The target is a GntR family transcriptional regulator from Bacillota, possibly a single domain of it. Its site combines the N-terminus, a largely acidic loop and neighbouring helices.

Target sequence: MIIKIDSISQIPIYLQLRNEIVRGLGLGLLERGEELPAIRKIADELNINPMTVQKTFNILKAEGFIEIDRRSGARIYRDGNLKDKNFIESLRNQVIEAKARGYSFDDILKVLEEVRDV

Starting nanobody: EVQLVESGGGLVQAGDSLRLSCTASGRIDSFKAVAWFRQAPGKEREFVSVIRIRFGVADYADSVRGRFSISADSAKNTVYLQMNSLKPEDTAVYYCAVSVSGTGLLLGLPSEYDHWGQGTQVTVSS

Structure prediction before any mutation:
Amino acid sequence: MIIKIDSISQIPIYLQLRNEIVRGLGLGLLERGEELPAIRKIADELNINPMTVQKTFNILKAEGFIEIDRRSGARIYRDGNLKDKNFIESLRNQVIEAKARGYSFDDILKVLEEVRDV
Amino acid sequence: EVQLVESGGGLVQAGDSLRLSCTASGRIDSFKAVAWFRQAPGKEREFVSVIRIRFGVADYADSVRGRFSISADSAKNTVYLQMNSLKPEDTAVYYCAVSVSGTGLLLGLPSEYDHWGQGTQVTVSS
Repeated sequence: MIIKIDSISQIPIYLQLRNEIVRGLGLGLLERGEELPAIRKIADELNINPMTVQKTFNILKAEGFIEIDRRSGARIYRDGNLKDKNFIESLRNQVIEAKARGYSFDDILKVLEEVRDV
Repeated sequence: EVQLVESGGGLVQAGDSLRLSCTASGRIDSFKAVAWFRQAPGKEREFVSVIRIRFGVADYADSVRGRFSISADSAKNTVYLQMNSLKPEDTAVYYCAVSVSGTGLLLGLPSEYDHWGQGTQVTVSS
């Protein structure tokens, strides 16, 4: 996948990288159980601090998106799912906010259709 | 060793379309990903597009998103790059590359690719 890091953005780099990895998994650009590169390789290739990559991995592990083994490194989670009632409620609230912003239900459905086939 | 042959390059005018082909000597369903890169004179090789063969999932550089489309035909061992609405800044040598075992995270980087074609020239005149 293409990883986009904007060093000038107000969004911290570690959060940008976390969001890119989660997006890649949701779009199928990363597969479940796939090994991630070593922290130093990611840092070198993206020209960012290795501590920033480490922080990203700690957050992804805490959220359950990755597993970390001291011998084999990090990989995308393999088993189960990460379904969460709080996530569903947040999604519901985003749809309600879209209505408050003037989006029609058909506008929202088009967004859903755009991501269905990925 | 895997051999890759690009074809379909040429000279066209701005707004025209071209379709590049990349044919592999091995079966493409054994590869993790096939990508297109391009290099303009005096510039670094840059990512254009990648397709993950197993699931047919594609990604694109922002400069070509919406204009270019990558696809695979496993029966012909061929990956295509359909280039529409071509611009003079698309002028480059286009390279096909395969990643056999690379990570999906870094597939935008040339270092993740194990085998490269010789390239095909695309020239877009204004």

The binder's CDR3 covers a hydrophobic patch around target I3, I21, P37 and I42 and reaches K41 and E45. Its CDR2 meets target G28, L29, E31 and E34. Numbering is sequential along each chain, rather than by an antibody scheme. All structures and binding changes here are computed, not measured.

## Mutant 1

Q: With G to L at position 108, would the binder hold on more firmly?

A: No, less firmly, as modelled. Leucine touches target I2, but glycine's backbone hydrogen bond to target M1 disappears, as does binder S111's bond to target E45. A side chain here may crowd the backbones apart.

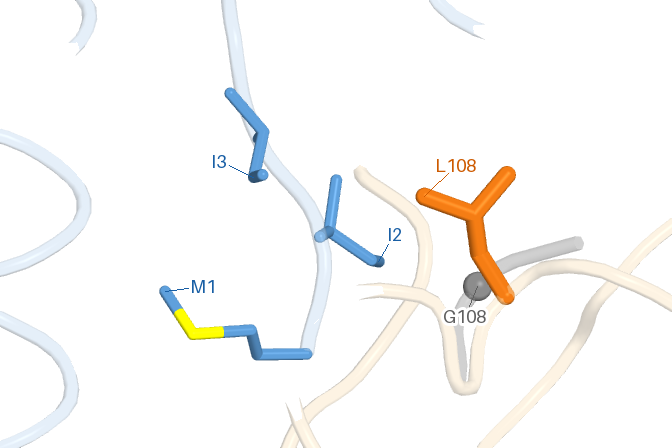
G to L at position 108 beside target M1, I2 and I3, with the old residue gray, the new orange and the target blue. Here and below, any dashes link polar atoms that lie close in one sampled model; some don't hold up in repeat predictions, and the text doesn't count them.

## Mutant 2

Q: Is L to K at position 109 predicted to improve binding?

A: Yes, and this becomes the current lead. Lysine still rests against target E45 and adds a hydrogen bond to its backbone, while binder L106 also reaches E45. A long chain with a polar tip seems to suit this spot.

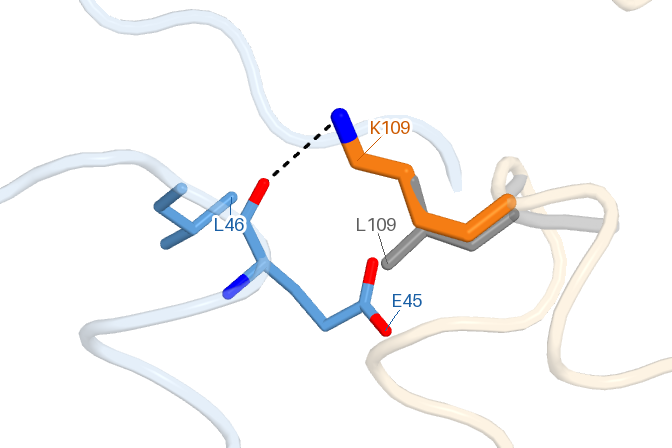
L to K at position 109 beside target E45 and L46.

## Mutant 3

Q: Should L to I at position 105 and L to R at position 106 go forward?

A: No; predicted binding falls sharply. Isoleucine loses leucine's contacts with target M1, L30 and I42. Arginine pairs with target E45 but approaches positive K41, and binder K109, S111 and E112 lose polar contacts. Either mutation could be responsible.

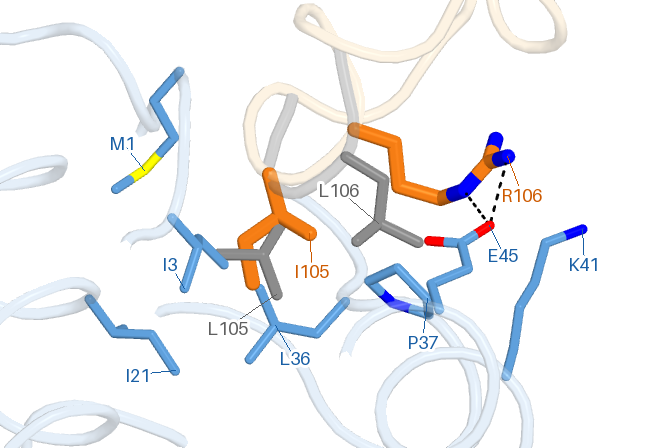
L to I at position 105 and L to R at position 106 beside target I21, P37, K41 and E45.

## Mutant 4

Q: Is G to K at position 104 likely to gain or lose affinity?

A: A large loss is predicted. Lysine forms salt bridges with target E31 and E34, but binder K32 and R52 lose theirs to E34. It probably displaces existing partners where glycine fits compactly.

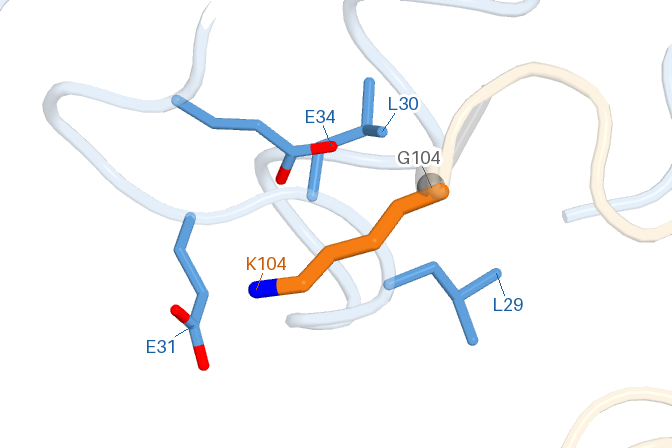
G to K at position 104 beside target E31 and E34.

## Mutant 5

Q: Would R to Q at position 52 tighten the hold?

A: No, the modelled hold loosens. In CDR2, neutral glutamine keeps the hydrogen bond to target L29's backbone but loses the packing against L29 and the salt bridges to E31 and E34. Either loss may contribute.

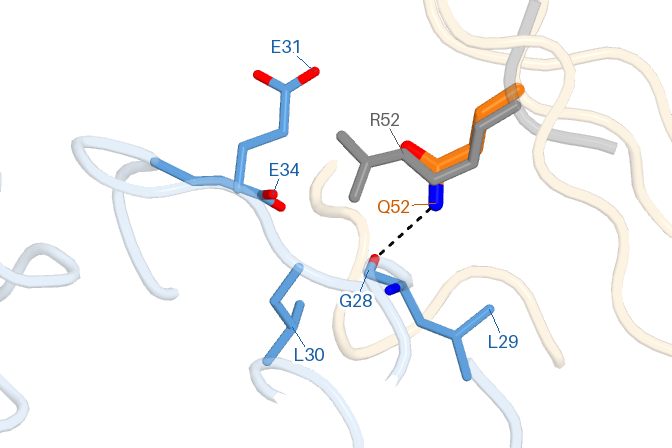
R to Q at position 52 beside target L29, E31 and E34.

## Mutant 6

Q: Does D to S at position 59 make a better binder?

A: No, it is predicted worse. This CDR2 residue still touches target L29, but serine seems too short to keep aspartate's hydrogen bond to the backbone of target I2.

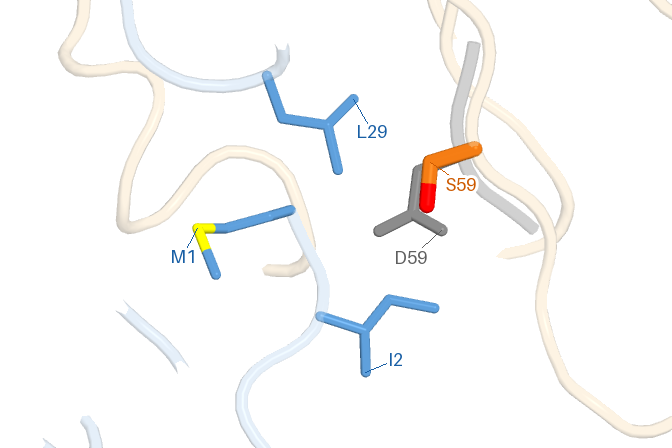
D to S at position 59 beside target I2 and L29.

## Mutant 7

Q: Should T to V at position 103 and L to D at position 105 be kept?

A: No; predicted binding is far worse, and no reliable pose emerges. In the lead, T103 touches target P37 and L105 fills the hydrophobic patch. Burying a charge there is probably costly, though neither mutation is tested alone.

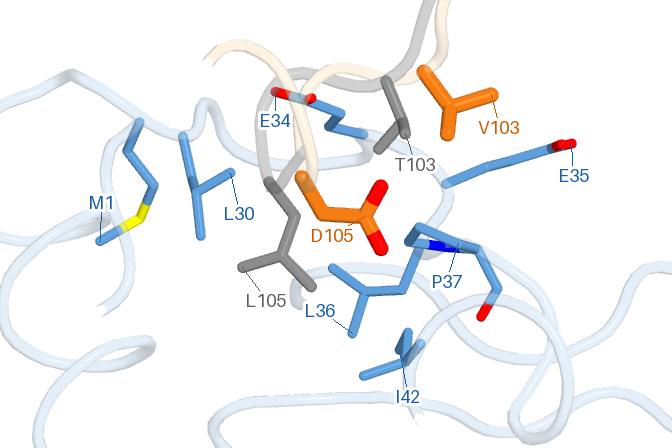
T to V at position 103 and L to D at position 105, overlaid on the lead's pose beside target L30, P37 and I42.

## Mutant 8

Q: Should affinity rise or fall with D to H at position 59?

A: It is expected to fall. Histidine lies against target M1, I2 and L29 but loses the hydrogen bond to I2. Binder L105 also leaves target L30. Extra packing apparently does not compensate.

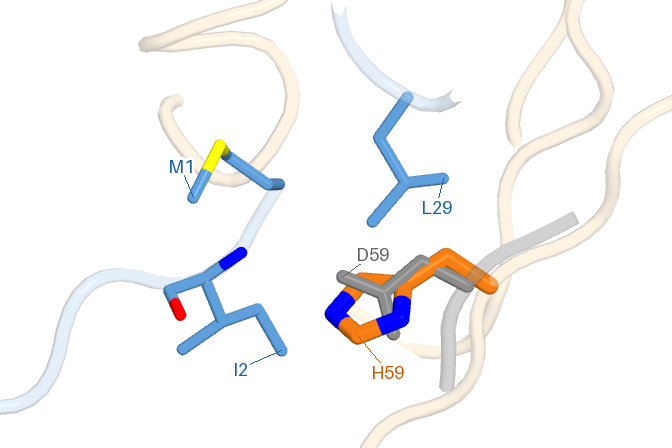
D to H at position 59 beside target M1, I2 and L29.

## Mutant 9

Q: Would R to F at position 52 with E to P at position 112 grip more firmly?

A: No, less firmly, by prediction. Phenylalanine keeps only the packing against target L29, and proline drops the salt bridge to target K41. Binder D59 loses its contacts, while L106 shifts from target K41 to I42 and L46. The mutations' effects cannot be separated.

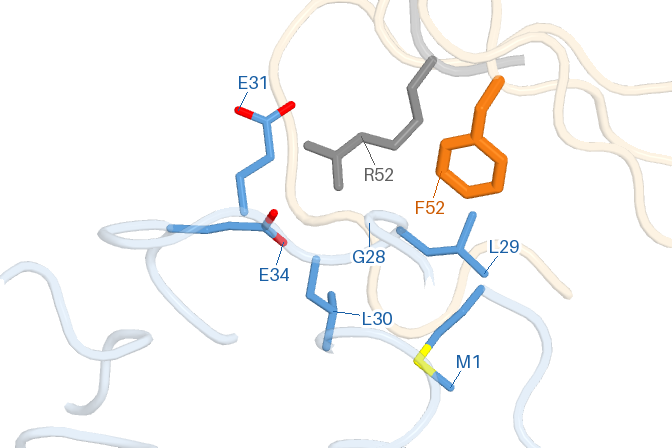
R to F at position 52 beside target L29, E31 and E34.

## Mutant 10

Q: Is G to I at position 108 predicted to beat the current lead?

A: No, it is predicted worse. Glycine only grazes target M1 in this lead, and isoleucine meets I2 instead. Again, bulk seems unwelcome beside the target's N-terminus.

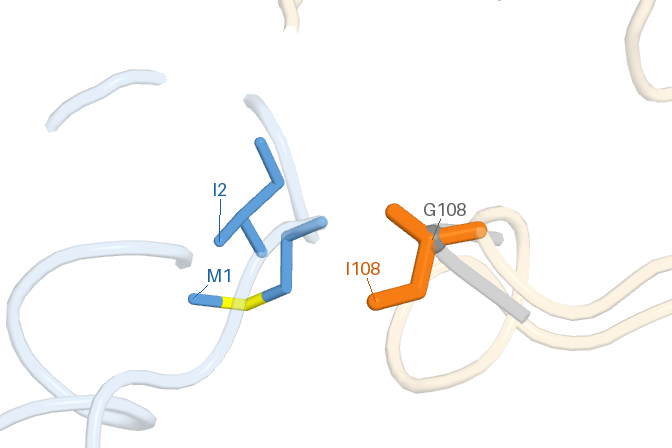
G to I at position 108 beside target M1 and I2.

## Mutant 11

Q: Do R to D at position 52 and D to V at position 59 merit keeping?

A: No; together they badly undermine predicted binding. Aspartate replaces arginine's salt bridges with a like charge near target E31. Valine touches target I2 and L29 but loses the hydrogen bond. Both penalties plausibly contribute.

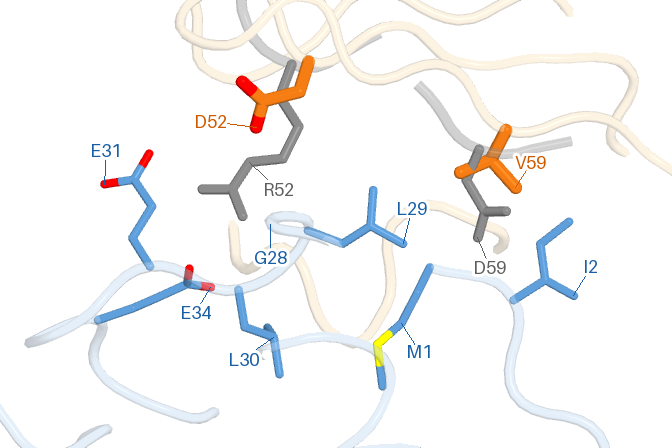
R to D at position 52 and D to V at position 59 beside target I2, L29 and E31.

## Mutant 12

Q: Is affinity likely to rise or fall with F to L at position 55 and D to L at position 59?

A: Computed affinity falls. Binder L55 keeps the contact with target E31. Binder L59 touches target M1, I2 and L29 without aspartate's hydrogen bond, a suggestive echo of the other mutations there.

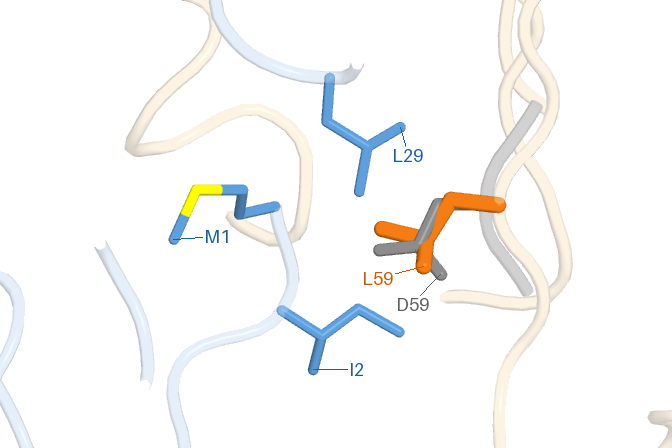
D to L at position 59 beside target M1, I2 and L29.

## Mutant 13

Q: Would R to L at position 52 with T to S at position 103 hold more firmly?

A: Yes, as modelled, and both join the current lead. Leucine keeps the packing against target L29 but gives up arginine's hydrogen bond and salt bridges. Serine, like threonine, touches target P37. These contacts do not explain the gain, and neither mutation can claim it alone.

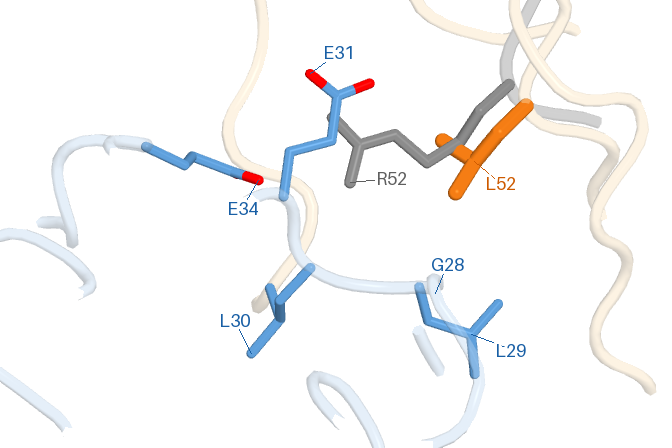
R to L at position 52 beside target L29, E31 and E34.

## Mutant 14

Q: Does L to I at position 106 give the better binder?

A: No, it is predicted far worse. Isoleucine keeps target P37 and K41 but loses E45, which now sits near the binder's like-charged E112. Branching near the backbone may distort CDR3, though the contacts hardly explain so large a drop.

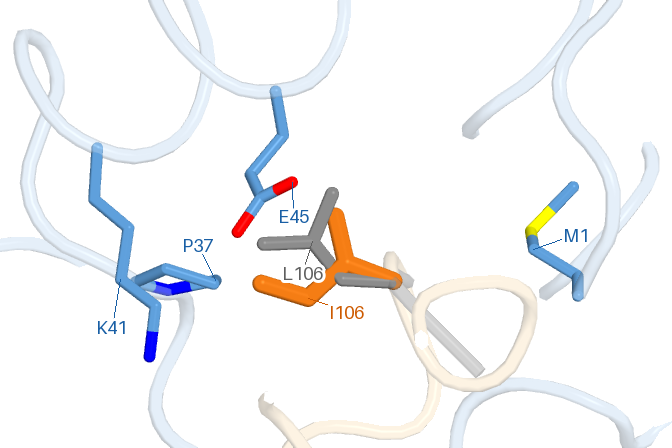
L to I at position 106 beside target P37, K41 and E45.

## Mutant 15

Q: Should G to K at position 108 go forward?

A: No; predicted binding drops steeply. Glycine's backbone bonds to target M1, whereas the mutant cannot be placed reliably. Lack of room is again a plausible cause.

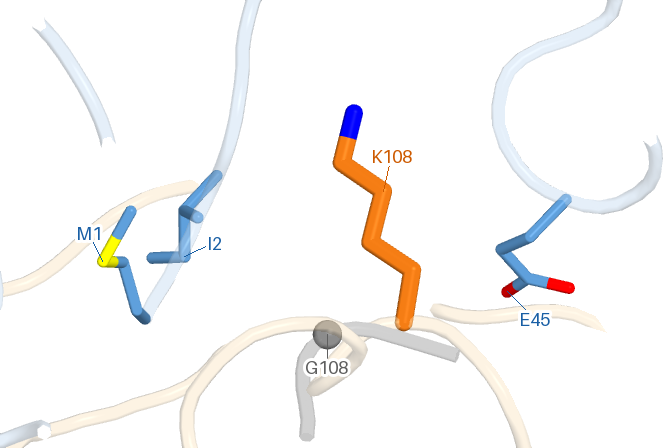
G to K at position 108 beside target M1, I2 and E45.

## Mutant 16

Q: Is F to G at position 55 likely to gain or lose affinity?

A: Neither; predicted affinity roughly holds, and the lead keeps phenylalanine. Glycine loses the ring's contact with target E31, suggesting that it contributes little.

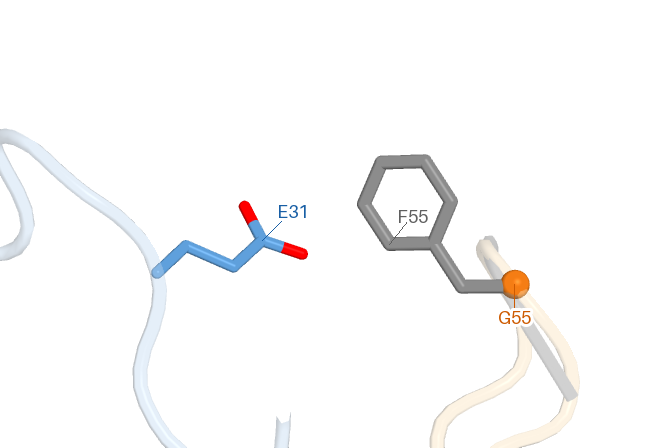
F to G at position 55 beside target E31.

## Mutant 17

Q: Would S to N at position 103 with G to L at position 108 strengthen the hold?

A: No, the modelled hold is far weaker. The original residues contact target P37 and M1 respectively, but the mutant has no trustworthy pose. Leucine at 108 is unfavourable alone in mutant 1; asparagine's share is unknown.

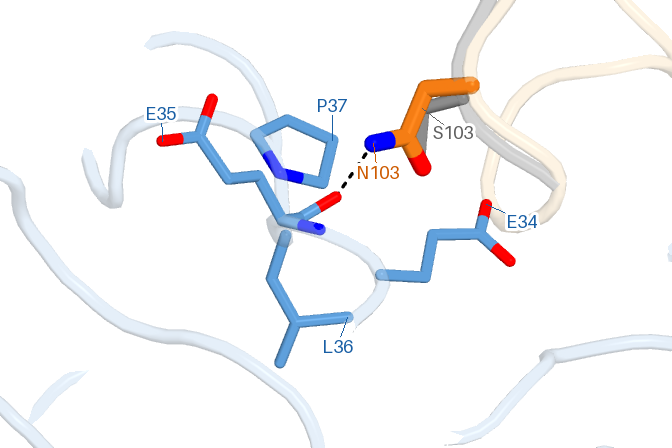
S to N at position 103 beside target E34 and P37.

## Mutant 18

Q: Is G to S at position 102 predicted to improve binding?

A: Yes, and it joins the current lead. Glycine has no stable contact, while serine brushes target E34 and E35. Binder K32 gains a salt bridge to target E31, S103 a hydrogen bond to target E34, and L106 contact with target I42. The benefit may be indirect, through a better-seated CDR3.

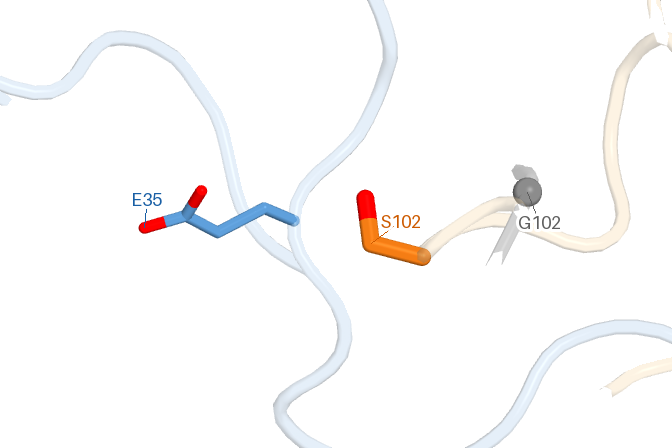
G to S at position 102 beside target E35.

## What the target wants

The best design overall carries R to L at position 52, G to S at position 102, T to S at position 103 and L to K at position 109. It is predicted to bind far better than the start, with a confidently modelled interface.

Final sequence: EVQLVESGGGLVQAGDSLRLSCTASGRIDSFKAVAWFRQAPGKEREFVSVILIRFGVADYADSVRGRFSISADSAKNTVYLQMNSLKPEDTAVYYCAVSVSSSGLLLGKPSEYDHWGQGTQVTVSS

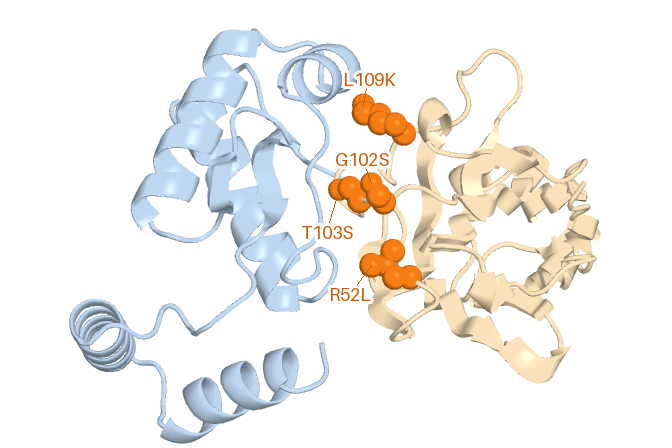
The final complex, with the target pale blue, the binder pale orange and the mutated side chains as orange spheres.

The predictions favor a CDR3 with leucine at 105 in the hydrophobic patch and leucine at 106 beside it. Glycines at 104 and 108 bond through their backbones to target M1. Around this core, the favored residues are serines at 102 and 103 near target E34, and lysine at 109 against target E45.

In CDR2, the predictions favor aspartate at 59, bonding to target I2's backbone. Position 55 can spare its ring, and 52 accepts leucine against target L29, at least alongside binder S103. They argue against bulk at 104 or 108, isoleucine at 106 and replacing D59. On evidence from paired mutations only, they also discourage replacing L105 or putting an acid at 52.